The target was a DUF2188 domain-containing protein from the Terrabacteria group.

Target sequence: MPWSMKDYPQSLKNLEKPVRKKAIEIANAMLDEGYEEGRAIPIATSQAKEWKKNASKEEIDQLMKHDDETKRGN

Starting antibody Fv, numbered sequentially along each chain: VH: QVQLVESGGGVVRPGRSLRLSCAASGFTFSDYEMNWVRQAPGKGLEWVAYISRRGNRKYYRDSVKGRFTISRDDSKNTLYLQMNSLRTEDTAVYYCARDGNYDDPDDYYSGAFYVWGLGTTVTVSS VL: DIVMTQSPLSLSVTPGEPASISCRSSQSNVHSYADDSVDWYLQKPGHSPQLLIYLVSNRASGVPDRFSGSGSGTEYTLKISRVEAEDVGVYYCMQGLVSPRTFGQGTKLEIK

Predicted starting complex, target first:
Amino acid sequence: MPWSMKDYPQSLKNLEKPVRKKAIEIANAMLDEGYEEGRAIPIATSQAKEWKKNASKEEIDQLMKHDDETKRGN
Amino acid sequence: QVQLVESGGGVVRPGRSLRLSCAASGFTFSDYEMNWVRQAPGKGLEWVAYISRRGNRKYYRDSVKGRFTISRDDSKNTLYLQMNSLRTEDTAVYYCARDGNYDDPDDYYSGAFYVWGLGTTVTVSS
Amino acid sequence: DIVMTQSPLSLSVTPGEPASISCRSSQSNVHSYADDSVDWYLQKPGHSPQLLIYLVSNRASGVPDRFSGSGSGTEYTLKISRVEAEDVGVYYCMQGLVSPRTFGQGTKLEIK
């Protein structure tokens, strides 16, 4: 039951799209390791915000380009 | 007045079943993950089971896997624990505990148990 | 499973004096993110547990500032700067990062 940009917790709705997408990736990885959603979502949000603060424009573009192409291409 | 009230405890023989209920009031039950925590007489706290907000993720401590089932009915604001094949080591006070609401920006307790029920006693003895 | 080990298991304190309870985890709770997830609960005699400290060092609503939490990795501490009669009960640490969630065995605090 992984989260996606089309099905994610409402707490992520007000995040900038790069931050939201990164948070979803981190949260899903944490859930696969056995974290509860109540720990995974807040931690992933915090981690995604820190990632965005330090991310290069290229890293952001790559994150957004890959997901959009995958979801829209089919 | 946020409140959790457990019921369904009792005295049963080993091998029997009980179903615990936890009635929630004073908050939007469907927004919260929920847990069961138990405490054997004179002993410490022991986590038992977790259920996600949508009910699609459930985790159990190893000693109850296959015997206990956590479930929720959001239309009734009620958490359940179906306990089958009960053993004497399951004797305890059972608490329901409210986990987090990660959609509430004011929920500083996400993942901690801020709201606990009053407890219901399960005694498994011959 | 992460085992949480509390020390001491029993503590007798004169009112107004400080108290300190430690909790050690069998594995580090620090991973690919910045914050540990260790909580502290108090169970007063005859009552349900109540949250004192969440995420290592944050006081829950209504908890007096004489309670503080600290630690990281495998070592965590709850401190009470001046113990009062109402602080009597059993204190539990809990790790809440991954299932199964696990509690320490408890520390009983009594007034001398």

All structures and binding outcomes described here were predicted by computer, and none was measured in an assay.

The first variant paired heavy-chain R54K with light-chain L55F, and the swaps were about neutral for predicted affinity. Heavy-chain Arg54, in CDR-H2, had rested against target Trp3 and formed a salt bridge with target Asp7, whereas the shorter lysine only grazed them. In CDR-L2, light-chain Phe55 settled against target Arg39, which the leucine had hardly reached. A loss may have offset a gain, or neither may have mattered much. The starting design was kept.

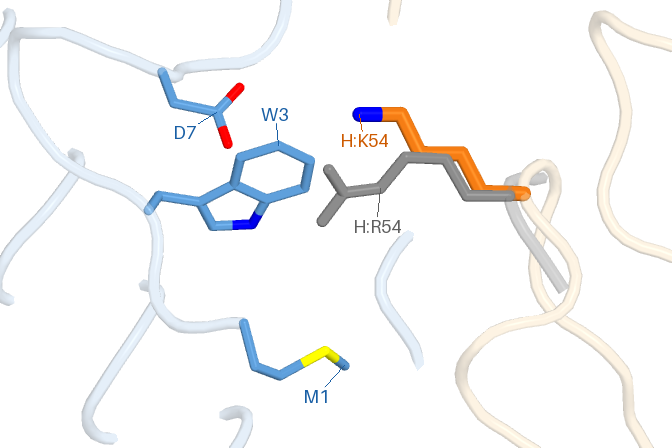
Heavy-chain R54K is shown beside target Met1, Trp3 and Asp7, with the old side chain gray, the new one orange and the target residues blue. In every panel, a dashed line is a polar contact in that particular model; some don't hold up in repeat predictions, and the text doesn't count them.

Heavy-chain D103L and light-chain S32Q were modeled next, and they appeared to leave binding much as it was. Heavy-chain Asp103, in CDR-H3, had hydrogen-bonded to target Gln10 and Ser11. A leucine side chain cannot make such bonds, and neighboring heavy-chain Tyr102 also lost contact with target Pro9 and Ser11. Light-chain position 32, in CDR-L1, made no lasting contact either way. The lost bonds were perhaps dispensable, or were balanced by a new contact between light-chain His31 and target Glu33. Neither swap was retained.

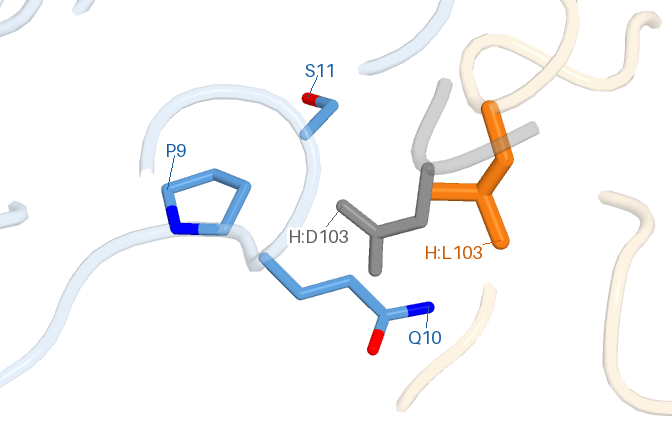
Heavy-chain D103L is shown with target Pro9, Gln10 and Ser11.

Engineered into the starting design, heavy-chain G111N and light-chain A60F tightened predicted binding. Heavy-chain Gly111, in CDR-H3, had offered only a backbone hydrogen bond to target Arg39. Asparagine instead lay against target Gly38 and Arg39 and hydrogen-bonded to the backbone of the former. Nearby, heavy-chain Ser52 gained contact with target Glu37, while heavy-chain Arg57 lost its salt bridge to that residue. Light-chain position 60, in CDR-L2, had no stable contact before or after. A better fit from the small polar side chain was therefore the likelier explanation, although the swaps were not tested separately. Both were carried forward in the best design so far.

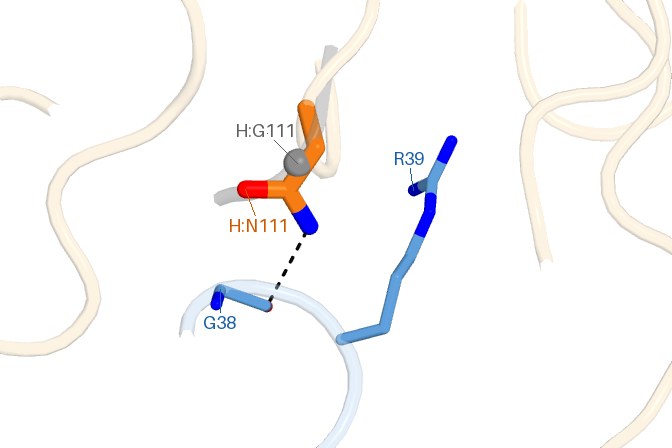
Heavy-chain G111N is shown with target Gly38 and Arg39.

The variant with heavy-chain R54Y was predicted to be a far weaker binder than the best design so far. In that design, heavy-chain Arg54 lay against target Trp3 and paired with target Glu37. With tyrosine, the antibody could not be placed reliably on the target, so no new contacts could be read. Since lysine had been tolerated, the site seemed to need a positive charge, a flexible side chain or both. The swap was dropped.

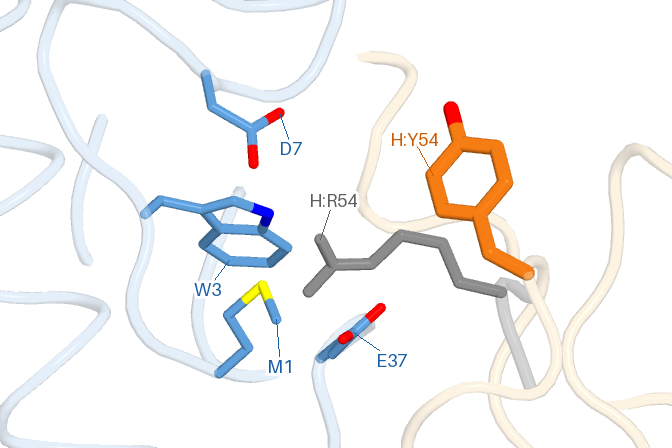
Heavy-chain R54Y is overlaid on the earlier design's pose, near target Met1, Trp3, Asp7 and Glu37.

Together, heavy-chain R54W and light-chain Y33H sharply reduced predicted affinity. The first removed the same arginine from target Trp3 and Glu37. The second put a smaller, more polar ring in CDR-L1, where light-chain Tyr33 had touched target Met30, Ile43 and Gln47. No dependable complex emerged, and the pair was discarded. The result fitted the idea that a bulky neutral ring suited heavy-chain position 54 poorly, though the histidine may have contributed.

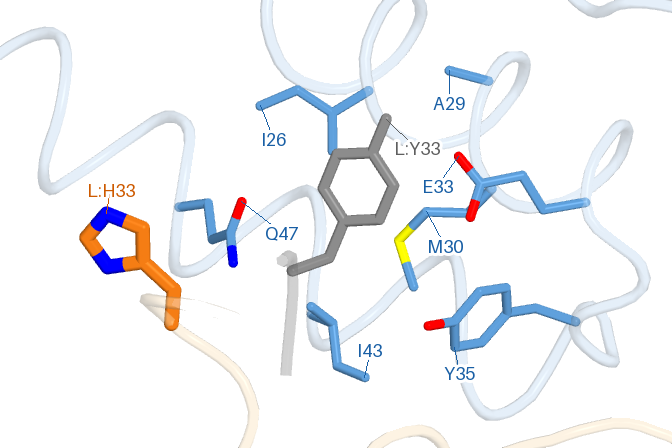
Light-chain Y33H is overlaid on the earlier design's pose, among target residues including Met30, Tyr35, Ile43 and Gln47.

When heavy-chain Y50P and Y102F were modeled, they appeared to impair binding severely. Heavy-chain Tyr50, in CDR-H2, had leaned on target Glu36 and hydrogen-bonded to the backbone of target Glu37. Heavy-chain Tyr102, in CDR-H3, had nestled among target Pro9, Glu37, Gly38 and Ile41, also hydrogen-bonding to that glutamate. The variant had no well-defined binding mode and was set aside. Both swaps removed a hydroxyl, and proline may also have distorted the backbone, but their shares of the loss could not be separated.

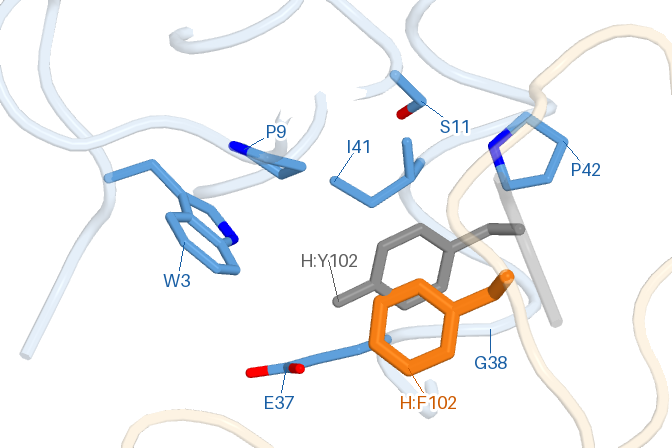
Heavy-chain Y102F is shown with target residues including Pro9, Glu37, Gly38 and Ile41.

Introduced into the best design so far, light-chain H31V and V98Y roughly preserved predicted binding. Both original residues had touched target Tyr35. Valine at light-chain position 31, in CDR-L1, gave up that contact, while tyrosine at light-chain position 98, in CDR-L3, maintained it. This edge of the interface seemed to accept a larger side chain without clearly rewarding it. The swaps were not kept.

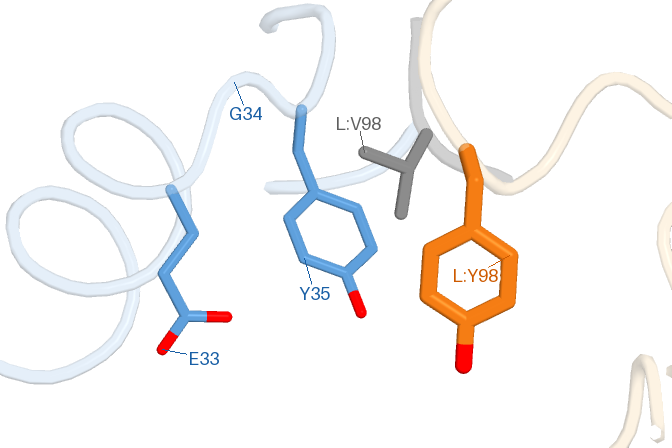
Light-chain V98Y is shown with target Glu33, Gly34 and Tyr35.

The variant carrying heavy-chain E33M and light-chain S37F was a much weaker predicted binder than the best design so far. Heavy-chain Glu33, in CDR-H1, had sat close to the like charges of target Glu36 and Glu37, yet it also hydrogen-bonded to the target backbone at Glu37 and Gly38. Light-chain Ser37, in CDR-L1, had hydrogen-bonded to target Arg39. The variant could not be positioned with confidence. Methionine may have cost more in hydrogen bonds than it saved in repulsion, or phenylalanine may have crowded the arginine. Both were rejected.

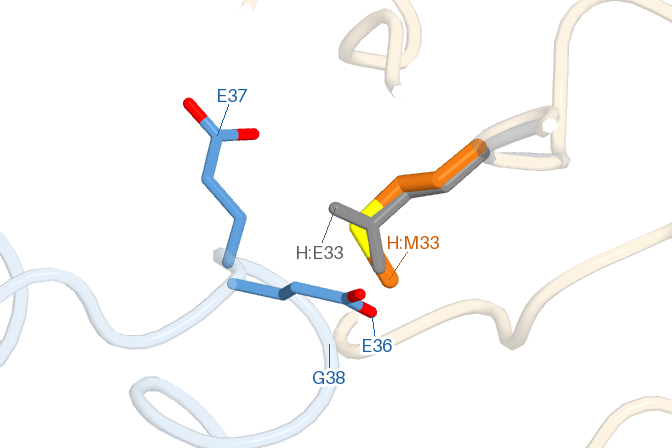
Heavy-chain E33M is overlaid on the earlier design's pose, beside target Glu36, Glu37 and Gly38.

The heavy-chain Y102W and light-chain R101T swaps greatly lowered predicted affinity. Tryptophan put a larger ring, with no hydroxyl, where the tyrosine had fitted between target Pro9 and Ile41 and bonded to target Glu37. Threonine removed the CDR-L3 charge that had formed a salt bridge with target Glu36. Either change could plausibly have disrupted recognition of this acidic loop, and there was no trustworthy structure to decide between them. Neither went forward.

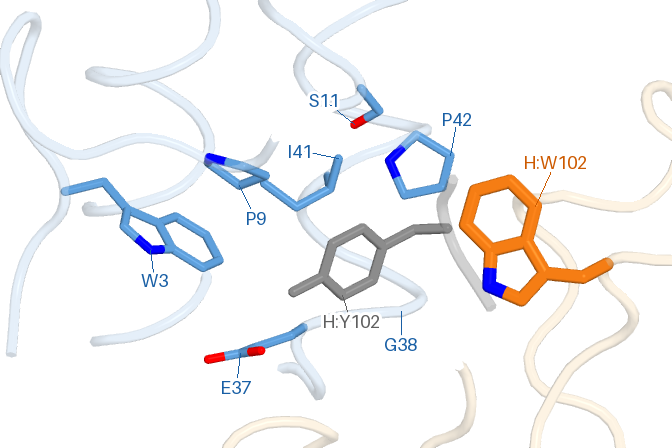
Heavy-chain Y102W is overlaid on the earlier design's pose, with target residues including Pro9, Glu37, Ile41 and Pro42.

Light-chain S32E was modeled alone, and it appeared to enhance binding. The CDR-L1 serine had only brushed target Gln47, and the glutamate made no persistent contact. Next to it, light-chain Tyr33 lost its contact with target Met30. The contacts did not explain the gain, though an indirect effect on the loop's position was possible. This variant became the best design so far.

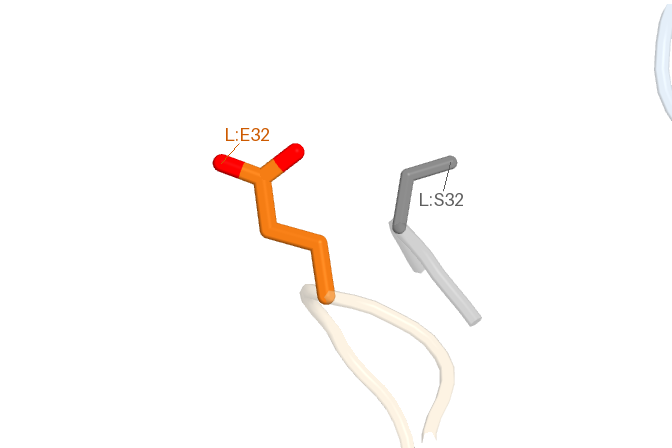
Light-chain S32E is shown with the old binder overlaid on the new pose and no target residue near enough to draw.

Engineered into this updated design, heavy-chain R54Y loosened predicted binding drastically. The arginine had still been touching target Trp3 and pairing with target Glu37, and tyrosine again left the binding mode unresolved. The light-chain change had evidently not relieved the need for a flexible, positively charged residue here, so arginine stayed.

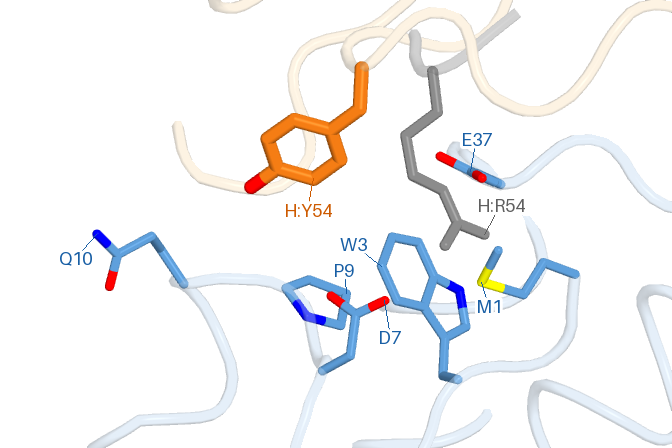
Heavy-chain R54Y is shown with target residues including Met1, Trp3, Asp7 and Glu37.

With heavy-chain Y102H, the antibody was predicted to bind more weakly than the best design so far. Histidine still touched target Pro9 and Ile41, but it lost the tyrosine's contacts with target Glu37 and Gly38, including the hydrogen bond to the glutamate. This single swap suggested that a ring alone was insufficient, and that tyrosine's reach and hydroxyl helped it span the site. Tyrosine was retained.

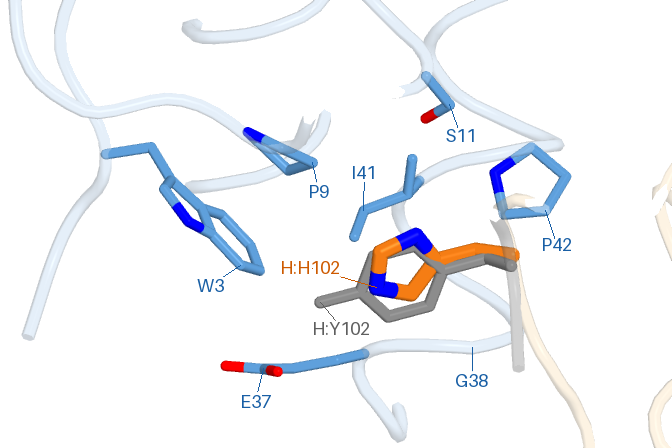
Heavy-chain Y102H is shown with target residues including Pro9, Glu37, Gly38 and Ile41.

Combining heavy-chain S52H with light-chain Y33I reduced predicted affinity by a wide margin. Heavy-chain Ser52, in CDR-H2, had sat against target Glu37, while light-chain Tyr33 had lain along the target helix at Ser46, Gln47 and Glu50. No reliable arrangement was found for the variant. Histidine may have been too large for the serine's space, and branched isoleucine may have covered the helix less well than a flat ring. The pair was dropped.

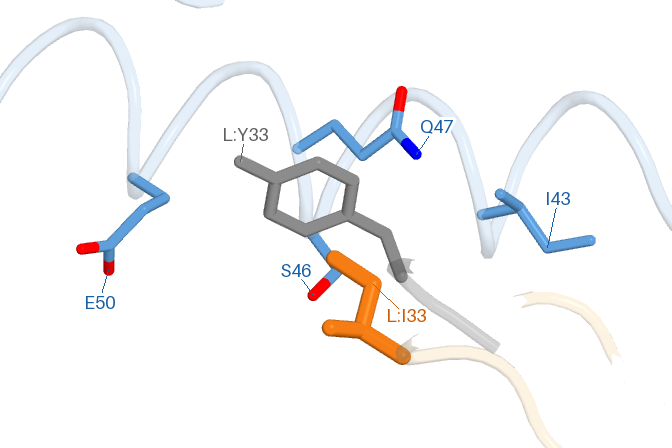
Light-chain Y33I is shown with target Ile43, Ser46, Gln47 and Glu50.

Modeled together, heavy-chain Y109G and light-chain S37A appeared to strengthen binding. Heavy-chain Tyr109, in CDR-H3, had touched target Pro42 and made a backbone hydrogen bond to target Arg39, whereas glycine only skimmed the proline. Light-chain Ala37 rested against target Arg39 in place of the serine's hydrogen bond. New hydrogen bonds formed elsewhere, between the backbone of light-chain Asp35 and target Arg39, and between heavy-chain Asp103 and the backbone of target Gln10. The smaller side chains may have let the loops settle more favorably, although neither swap could be credited alone. Both were adopted into the best design so far.

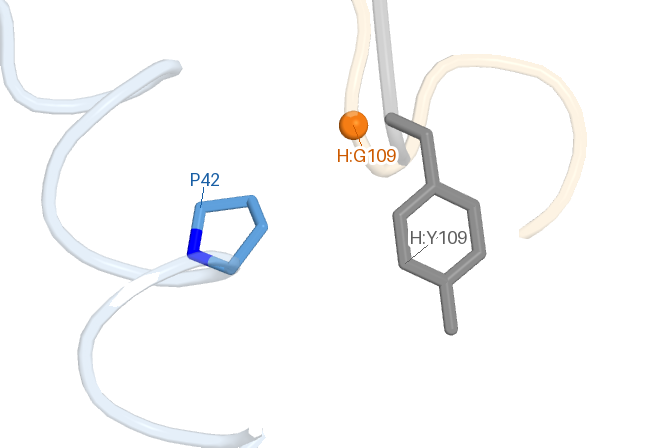
Heavy-chain Y109G is shown with target Pro42.

Built into that design, heavy-chain Y59D and Y102R greatly loosened predicted binding. Heavy-chain Tyr59, in CDR-H2, had covered target Gly34 and Tyr35 and hydrogen-bonded to the target backbone at Leu31 and Tyr35. Aspartate was probably too short to do the same, and it brought negative charge toward an acidic surface. Arginine, despite complementing target Glu37 in charge, may have been unable to reproduce the fit of heavy-chain Tyr102. The complex was too uncertain to check either idea, and the swaps were discarded.

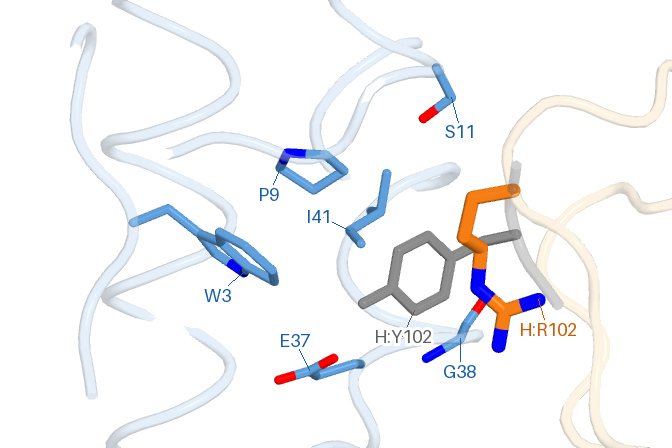
Heavy-chain Y102R is shown with target residues including Pro9, Glu37, Gly38 and Ile41.

The variant with heavy-chain N56F and light-chain L97Y was comparable in predicted binding to the best design so far. In CDR-H2, phenylalanine exchanged a hydrogen bond to the backbone of target Met1 for packing against that residue. In CDR-L3, tyrosine touched target Arg39, whereas leucine had touched target Tyr35. Other contacts shifted too, and heavy-chain Arg54 lost its salt bridge with target Glu37. Gains and losses seemed to cancel, and neither swap was kept.

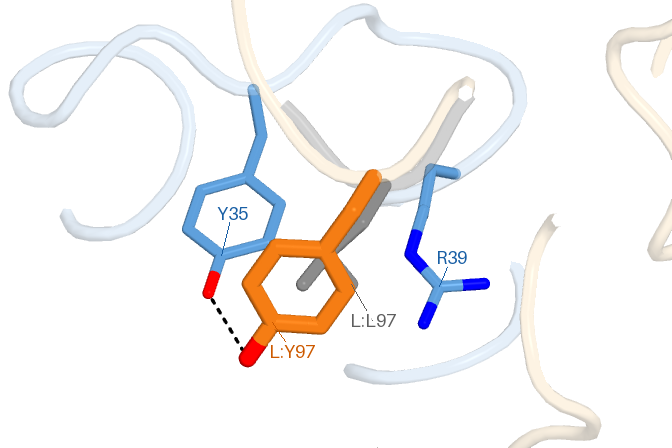
Light-chain L97Y is shown with target Tyr35 and Arg39.

The best design overall carried heavy-chain Y109G and G111N with light-chain S32E, S37A and A60F. It was predicted to bind far better than the starting antibody, with moderate confidence in the modeled interface.

Final design: VH: QVQLVESGGGVVRPGRSLRLSCAASGFTFSDYEMNWVRQAPGKGLEWVAYISRRGNRKYYRDSVKGRFTISRDDSKNTLYLQMNSLRTEDTAVYYCARDGNYDDPDDYGSNAFYVWGLGTTVTVSS VL: DIVMTQSPLSLSVTPGEPASISCRSSQSNVHEYADDAVDWYLQKPGHSPQLLIYLVSNRFSGVPDRFSGSGSGTEYTLKISRVEAEDVGVYYCMQGLVSPRTFGQGTKLEIK

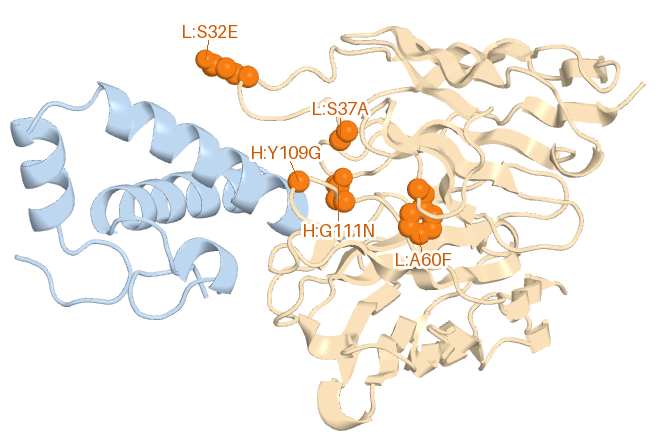
The whole final complex is shown with the target pale blue, the binder pale orange and the side chains that differ from the start as orange spheres.

The predictions favored a binder that gripped the target from Gly34 to Arg39. The clearest requirements, each supported by a single swap, were at heavy-chain positions 102 and 54. The first favored tyrosine, which spanned target Pro9 and Ile41 while bonding to target Glu37. The second favored a flexible, positively charged side chain near target Trp3, Asp7 and Glu37. Evidence from paired swaps was less specific, but it supported keeping the hydrogen bonds of heavy-chain Glu33, Tyr50 and Tyr59 to the target backbone. It also supported small heavy-chain Ser52, light-chain Arg101 opposite target Glu36, and light-chain Tyr33 along the target helix.

Around target Arg39 and Pro42, the predictions favored designs with compact residues, namely heavy-chain Asn111 and Gly109 and light-chain Ala37. They also favored light-chain Glu32, for no evident structural reason. Extra aromatic rings at heavy-chain position 56 or light-chain positions 55, 97 and 98 brought no net benefit in the pairs tried. The changes to avoid were a bulky aromatic at heavy-chain position 54, replacement of heavy-chain Tyr102, and probably loss of the polar partners that held the target's Glu36 to Gly38 segment.